Reading a nanobody interface, swap by swap

The starting design is a 113-residue nanobody that sits across a helix, a strand and the adjoining loop of its target, a DUF3889 domain-containing protein from Bacillaceae. All structures and binding effects here are computed from modelled interfaces, not measured.

Target sequence: MKLLRTVPFLLLIGIFYWTIGVQAQIPPYAKWGQVAMKETKERYPNADIIDYHHIGRDTGTSTSTEKFKLWLKEDTREFGLLITITFDKQTEEIIDITSGETTRQQYNRV

Starting design: DVQLQASGGGSVQAGGSLRLSCVASQNISSFYTTGWYRQVPGSQRERVALIPRSNIKSAGSVEGRFTISRDNAKNSIYLQMNNLKPEDSAVYYCRALRFLTYWGQGTQVTVSS

The two are predicted to dock like this:
Amino acid sequence: MKLLRTVPFLLLIGIFYWTIGVQAQIPPYAKWGQVAMKETKERYPNADIIDYHHIGRDTGTSTSTEKFKLWLKEDTREFGLLITITFDKQTEEIIDITSGETTRQQYNRV
Amino acid sequence: DVQLQASGGGSVQAGGSLRLSCVASQNISSFYTTGWYRQVPGSQRERVALIPRSNIKSAGSVEGRFTISRDNAKNSIYLQMNNLKPEDSAVYYCRALRFLTYWGQGTQVTVSS
Repeated sequence: MKLLRTVPFLLLIGIFYWTIGVQAQIPPYAKWGQVAMKETKERYPNADIIDYHHIGRDTGTSTSTEKFKLWLKEDTREFGLLITITFDKQTEEIIDITSGETTRQQYNRV
Repeated sequence: DVQLQASGGGSVQAGGSLRLSCVASQNISSFYTTGWYRQVPGSQRERVALIPRSNIKSAGSVEGRFTISRDNAKNSIYLQMNNLKPEDSAVYYCRALRFLTYWGQGTQVTVSS
């Protein structure tokens, strides 16, 4: 009897715990991703956002940053947008937002 | 288009006080954060005080000598500067943050010994 017959039961238990953990916790960067998306749509109203990734987090003493990359298609061009949101760790108030356009090559490196 | 008009600078003796004002051309509460920076020639702009849009007044900054506040009805932020020292002499800029950063034209503060 192969071990594979007992694996489905353990996988179901493991999947159940994994999905409960995922559903019970919203990623800490999710609200900052919503800010990045909203501000990008307002800044580039004629662009479609066709790719979106959270690419990093840096935690300082009193502030934290969340970094995102978006890929935009705007009429005649496509480009990347790297967005960094800095916020107060205690209050979660936004202190700074910076962005920069990228080539495809720069986008793929991050 | 966002315009910020800074005012209230001037010359004062050490130990004196000044109140800077910055008026926005758009609803000040539409920005995530507003604040004041200062710059002496040859240096980068230094952050003095920030006020997020959820706050009307902030705790003191610069050794507790400066207080930032906001008046949404007047589309204005303020910097109350007390017990001024010669090292506080600089051009003071107001800043407003949405997706982009917007700067006022600056107002000169000069503190004499």

Numbering runs sequentially along each chain, not by an antibody scheme. In the binder's CDR1 loop, Y32 lies against target E39, I94 and I97 and hydrogen-bonds to E39, while T33 bonds to the backbone of target I94. In CDR2, P52 rests on target E93 and S54 hydrogen-bonds to it. In CDR3, R95 forms a salt bridge with target D96 and bonds to the backbone of target I95. Binder L97 covers target D96 and I97, and binder F99 nestles among target E39, R43, I83, I97 and S99. Swaps are always in the binder, and each design is built on and compared with the running best, initially this one.

Following Y to W at position 32, S to A at 54 and L to Y at 100, this binder is predicted to bind far less tightly. Alanine cannot keep serine's side-chain hydrogen bond to target E93, and the other two positions grow bulkier. The model finds no reliable placement, so there are no new contacts to inspect.

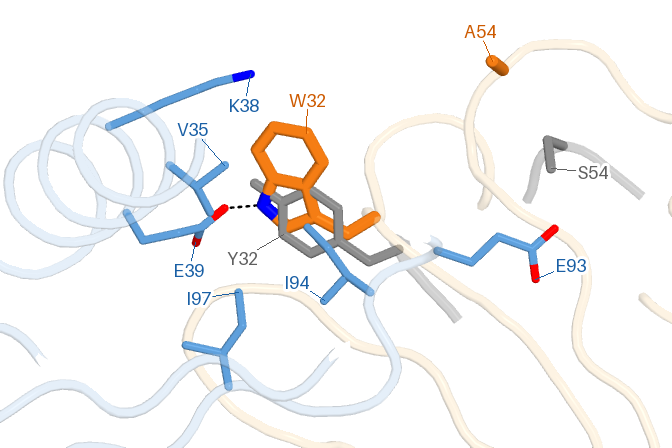
Y to W at 32 and S to A at 54 near target E39, E93 and I94, with old side chains gray, new ones orange and target residues blue. Only one of the repeated predictions is pictured each time, with dashes for its possible hydrogen bonds; a bond that most other predictions lack is treated as absent in the text.

Here's the predicted takeaway for L to S at position 50, F to H at 99 and L to Q at 100: binding deteriorates sharply. The binding arrangement becomes uncertain. All three trade greasy side chains for polar ones, plausibly costing most at 99, where phenylalanine was well surrounded by the target.

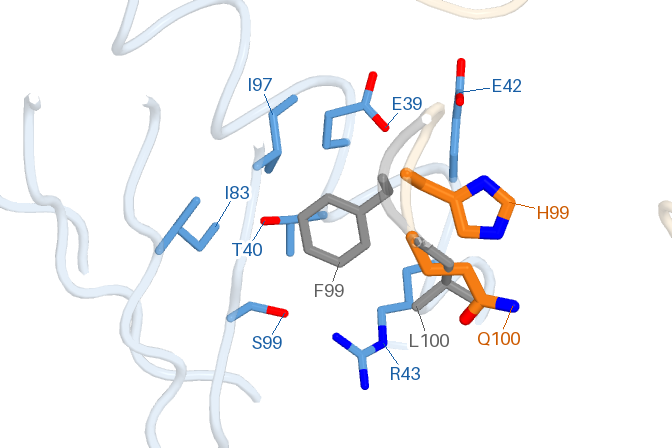
F to H at 99 and L to Q at 100, with target E39, R43 and I83.

With L to T at position 97 and L to R at 100, this binder binds far more weakly in the model. No dependable pose emerges. Threonine may cover target I97 less well, and arginine brings positive charge near target R43, but these effects cannot be separated.

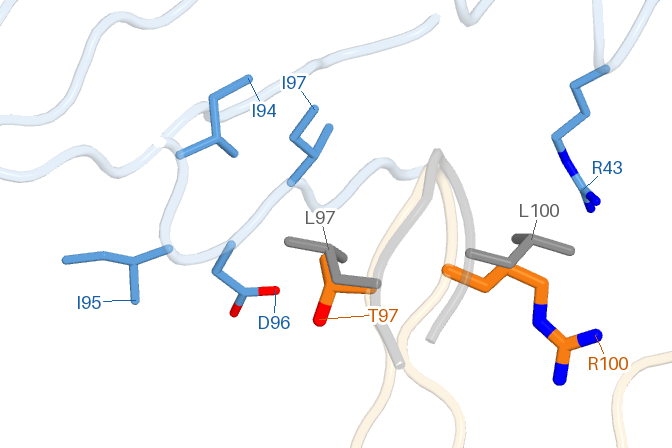
L to T at 97 and L to R at 100, with target R43, D96 and I97.

Here T to K at position 33, R to K at 98 and L to S at 100 greatly lower predicted binding. The binder has no clear placement. Lysine removes the short hydroxyl that reached the backbone of target I94, a possible cause, since the other two residues only grazed the target.

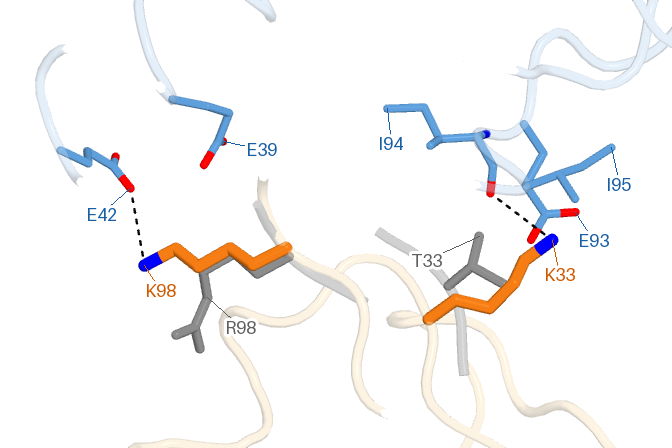
T to K at 33 and R to K at 98, with target E39, E42 and I94.

Following P to G at position 52, R to H at 53 and L to R at 100, this binder is expected to bind about as tightly as the running best. Glycine largely lets go of target E93, while histidine settles against it and adds a backbone hydrogen bond. Binder R100 makes no lasting contact, and binder F99 trades target R43 and I83 for E42. Gains and losses seem to cancel.

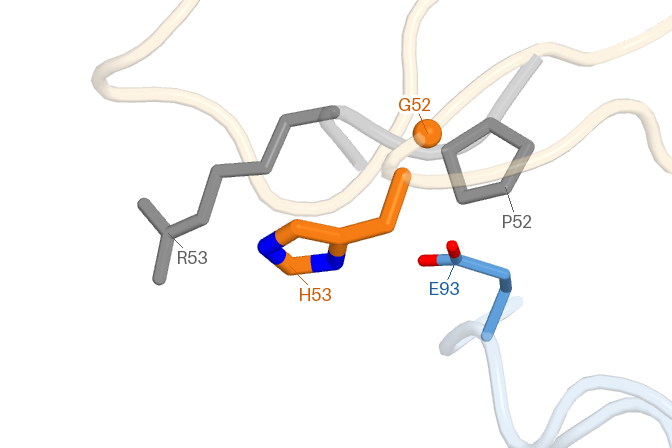
P to G at 52 and R to H at 53 beside target E93, with the old binder overlaid on the new pose.

The computed takeaway for L to I at position 97, F to L at 99 and L to F at 100 is that binding holds about steady. Isoleucine keeps the old contacts. Binder L99 loses target I97 but gains a backbone hydrogen bond to target S99, and F100 leans on target R43. Binder R98 now forms salt bridges with target E39 and E42, though close to the like-charged K38. The starting design remains the running best.

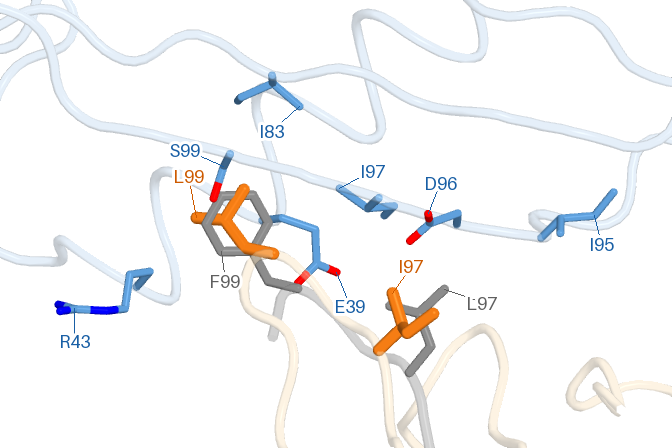
L to I at 97 and F to L at 99, with target R43, I83, I97 and S99.

After T to M at position 33, L to H at 50 and S to N at 54, the modelled binder binds far more weakly. Its position cannot be pinned down. Methionine, like lysine earlier, lacks threonine's hydroxyl for the target I94 backbone, though the other swaps may contribute.

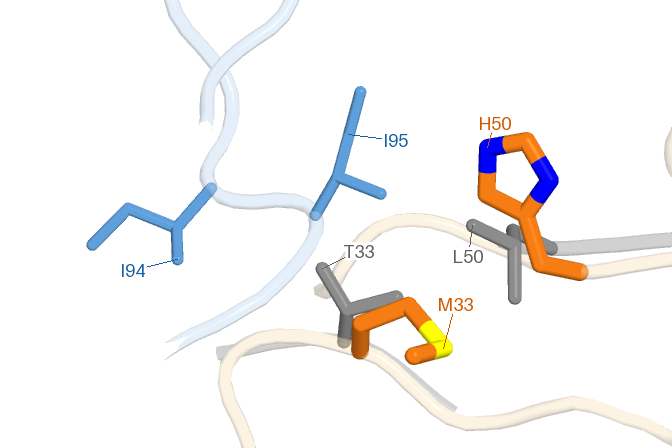
T to M at 33 and L to H at 50, with target I94 and I95.

Here L to I at position 50, R to H at 53 and R to I at 98 sharply lower predicted binding. No convincing complex forms. All three original residues only brushed the target, so their contacts do not explain the loss.

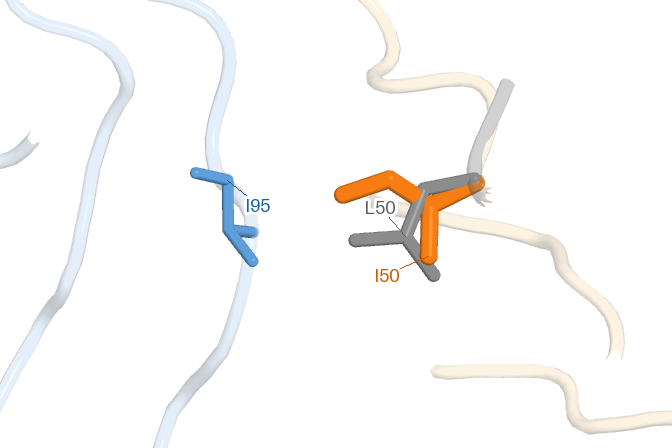
L to I at 50 beside target I95, with the variant overlaid on the earlier pose.

Following L to V at position 97 and F to L at 99, this binder is predicted to bind far more tightly. Valine keeps target I97 while releasing D96. Leucine again fits among target E39, R43, I83 and S99, with a backbone hydrogen bond to S99, and binder T33 gains a bond to the backbone of target I95. Smaller hydrophobic side chains may let the backbones approach more closely. L99 gave no net gain alongside I97 and F100, so the credit belongs to the pair. This becomes the running best.

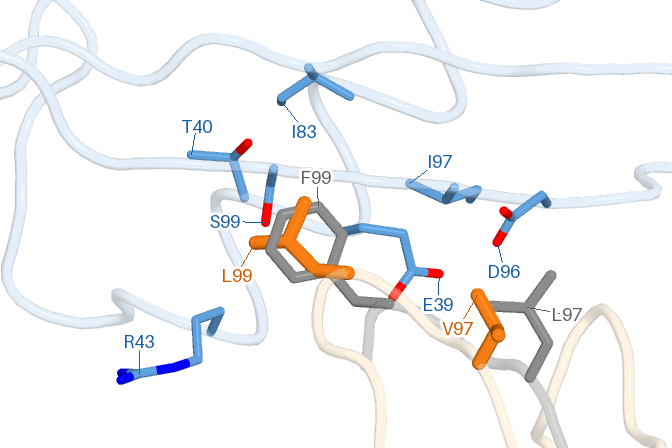
L to V at 97 and F to L at 99, with target E39, R43, I97 and S99.

Here's the modelled takeaway for Y to F at position 32, R to S at 98 and L to N at 100: binding deteriorates badly. The pose becomes unreliable. Phenylalanine cannot make tyrosine's hydrogen bond to target E39, serine removes a positive charge near that glutamate, and asparagine offers target R43 less nonpolar surface. Any of these could matter.

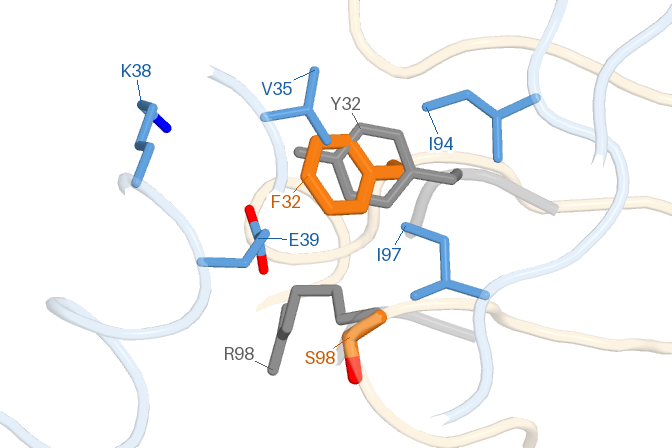
Y to F at 32 and R to S at 98, with target V35, K38 and E39.

With S to A at position 54, L to Y at 100 and T to S at 101, this binder is predicted to bind more strongly. Alanine replaces a hydrogen bond to target E93 with simple packing, and position 101 still just skims target I97. Tyrosine keeps leucine's contact with target R43, reaches target S99 and hydrogen-bonds to target Y44. That added reach is the likeliest benefit, though A54 and Y100 also appeared in the first design, so context matters. All three carry forward in the running best.

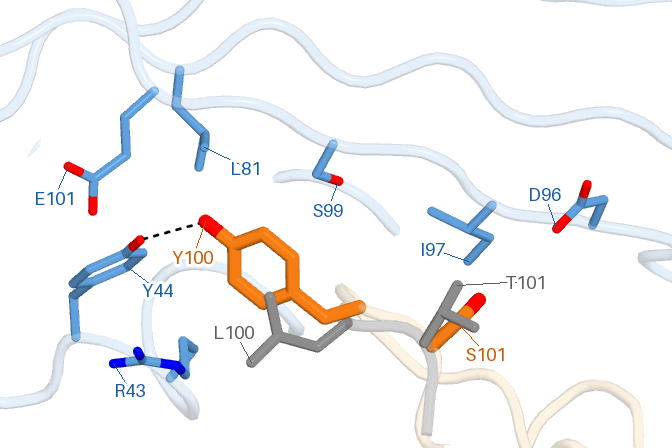
L to Y at 100 and T to S at 101, with target R43, Y44, I97 and S99.

Here Y to W at position 32, L to V at 50 and S to Y at 58 keep predicted binding about steady. Tryptophan reproduces tyrosine's contacts with target V35, E39, I94 and I97, its ring NH being able to donate the hydrogen bond to E39. Neither V50 nor Y58 holds a contact. Binder R53 and A54 gain backbone bonds to target E93, but the running best is unchanged.

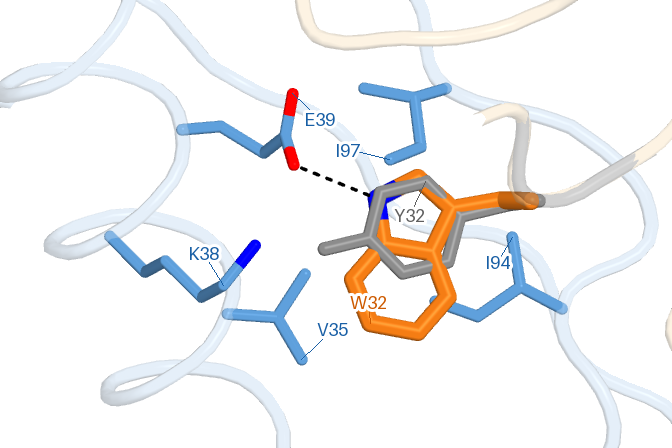
Y to W at 32, with target V35, E39, I94 and I97.

Following R to I at position 95, V to F at 97 and R to Y at 98, this binder is expected to bind far less tightly. No trustworthy pose is found. Isoleucine cannot form the salt bridge with target D96, and two new rings may crowd the surface around target I97 and E39.

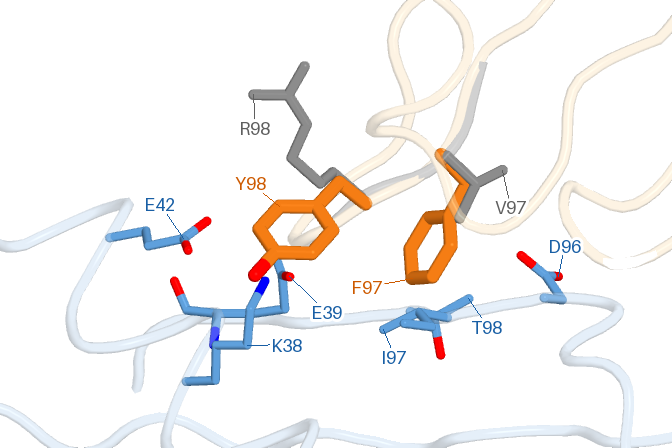
V to F at 97 and R to Y at 98 near target E39, D96 and I97, with the variant overlaid on the earlier pose.

The predicted takeaway for A to Y at position 54, R to G at 98 and Y to L at 100 is that binding deteriorates steeply. The placement is again uncertain. Leucine gives up the hydrogen bond to target Y44, glycine removes the side chain lying against target E39, and tyrosine may be bulky beside target E93.

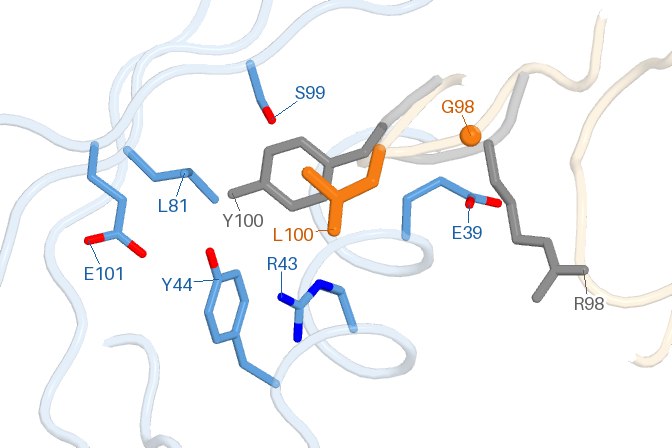
R to G at 98 and Y to L at 100, with target E39, R43 and Y44.

After T to H at position 33, L to H at 50 and R to K at 53, this binder binds more weakly in the model. H33 still touches target I95 but loses threonine's hydrogen bonds to the backbone of target I94 and I95. H50 and K53 make no stable contact, and binder Y100 leaves target R43. These losses appear to outweigh the salt bridges binder R98 gains with target E39 and E42.

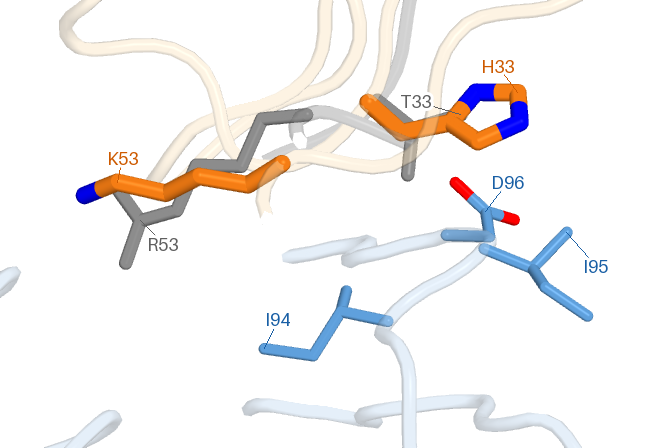
T to H at 33 and R to K at 53, with target I94, I95 and D96.

Here Y to W at position 32 and R to W at 98 greatly lower computed binding. The model cannot seat the binder with confidence. Since W32 was tolerated in an earlier design, suspicion falls on replacing the arginine beside target E39 with a large neutral ring.

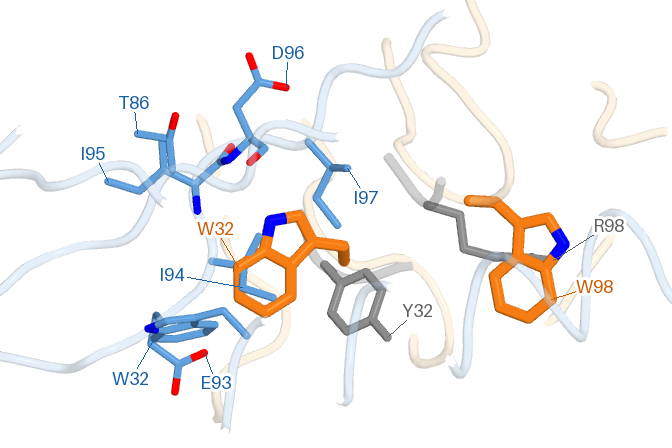
Y to W at 32 and R to W at 98, overlaid on the earlier pose, with the target's own W32, I94 and I97.

Following R to K at position 98 and L to S at 99, this binder is predicted to bind far less tightly. Lysine forms salt bridges with target E39 and E42, near the like-charged K38. Serine touches target R43 and makes a backbone bond to E39, but loses leucine's contacts with target I83 and S99. Binder Y100 also loses its bond to target Y44. Charge pairing apparently cannot replace the missing hydrophobic filling.

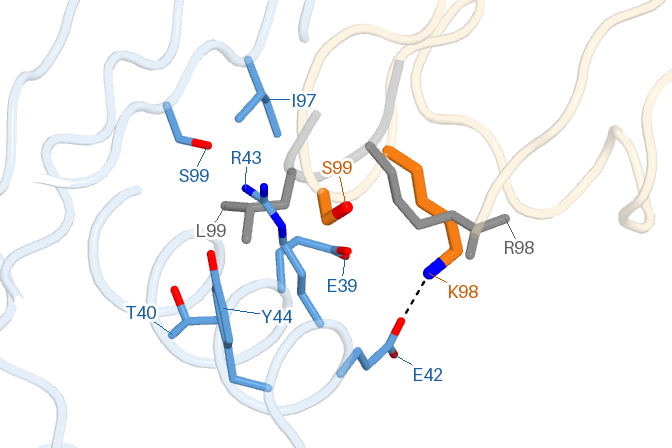
R to K at 98 and L to S at 99, with target E39, E42, R43 and S99.

Here's the computed takeaway for P to L at position 52 and L to F at 99: binding deteriorates sharply. L52 adds contact with target I95, and CDR2 gains backbone bonds to target E93. F99, however, reaches target Y44 while losing target I83 and the backbone bond to S99, and binder Y100 loses its hold on Y44 and S99. The ring may displace its neighbour, although losing proline could also matter.

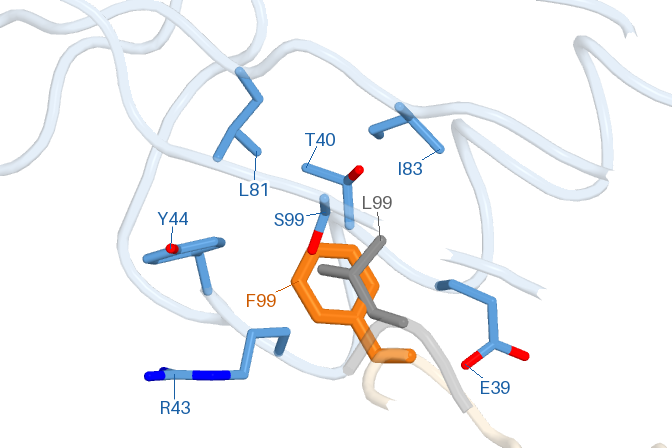
L to F at 99, with target R43, Y44, I83 and S99.

With Y to W at position 32, I to P at 56 and S to Y at 58, this binder is predicted to bind more strongly. W32 preserves tyrosine's contacts, and neither P56 nor Y58 steadily touches the target. Binder L50 now rests on target I95, and R53 and A54 make backbone bonds to target E93, while T33 loses its bond to the I95 backbone. The earlier design with W32 and Y58 only held level, so adding proline, which may stiffen CDR2, or keeping L50 could be the difference. This becomes the running best.

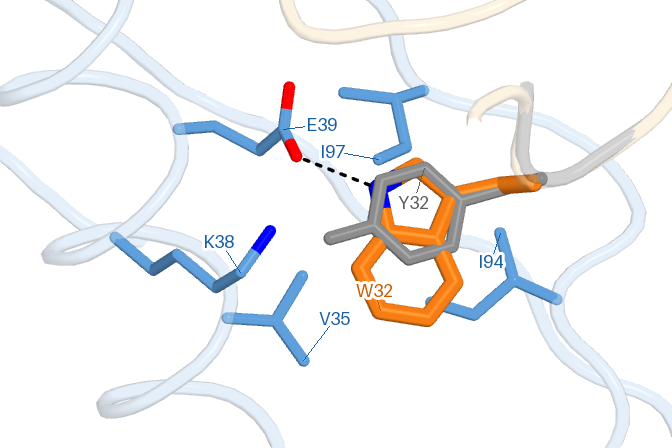
Y to W at 32, with target V35, E39, I94 and I97.

That design is the best overall, predicted to bind far more strongly than the start, with a confidently modelled interface. It carries W32, A54, P56, Y58, V97, L99, Y100 and S101.

Final design: DVQLQASGGGSVQAGGSLRLSCVASQNISSFWTTGWYRQVPGSQRERVALIPRANPKYAGSVEGRFTISRDNAKNSIYLQMNNLKPEDSAVYYCRAVRLYSYWGQGTQVTVSS

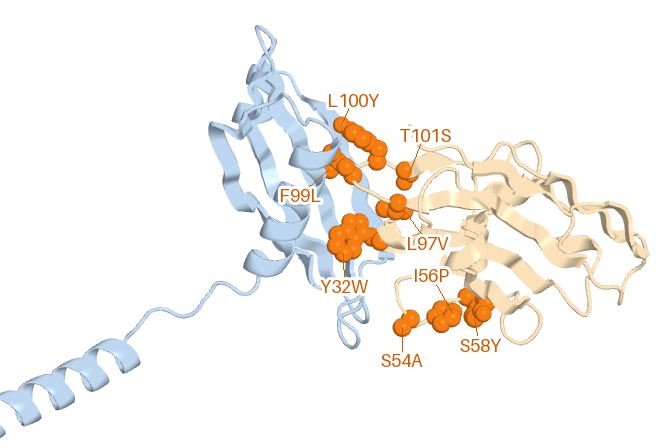
The final complex, with the target pale blue, the binder pale orange and side chains that differ from the start as orange spheres.

The predictions favor a CDR3 with compact hydrophobic residues: valine at 97 against target I97, and leucine at 99 among target E39, R43, Y44, I83 and S99. Beside them, tyrosine at 100 covers target R43 and bonds to Y44. They also favor keeping R95 for target D96 and R98 for target E39 and E42. In CDR1, position 32 suits an aromatic ring that can donate a hydrogen bond to target E39, and 33 suits threonine for the target I94 backbone. CDR2 fares best with L50 on target I95, residues 52 to 55 wrapped around target E93, and K57 paired with target D88.

The modelled results argue against polar residues at 99, larger ones at 33 and replacing R98, which accompanied a large predicted loss every time. Because swaps always came in groups, these preferences are inferences, and a side chain that suits one set of neighbours may not suit another.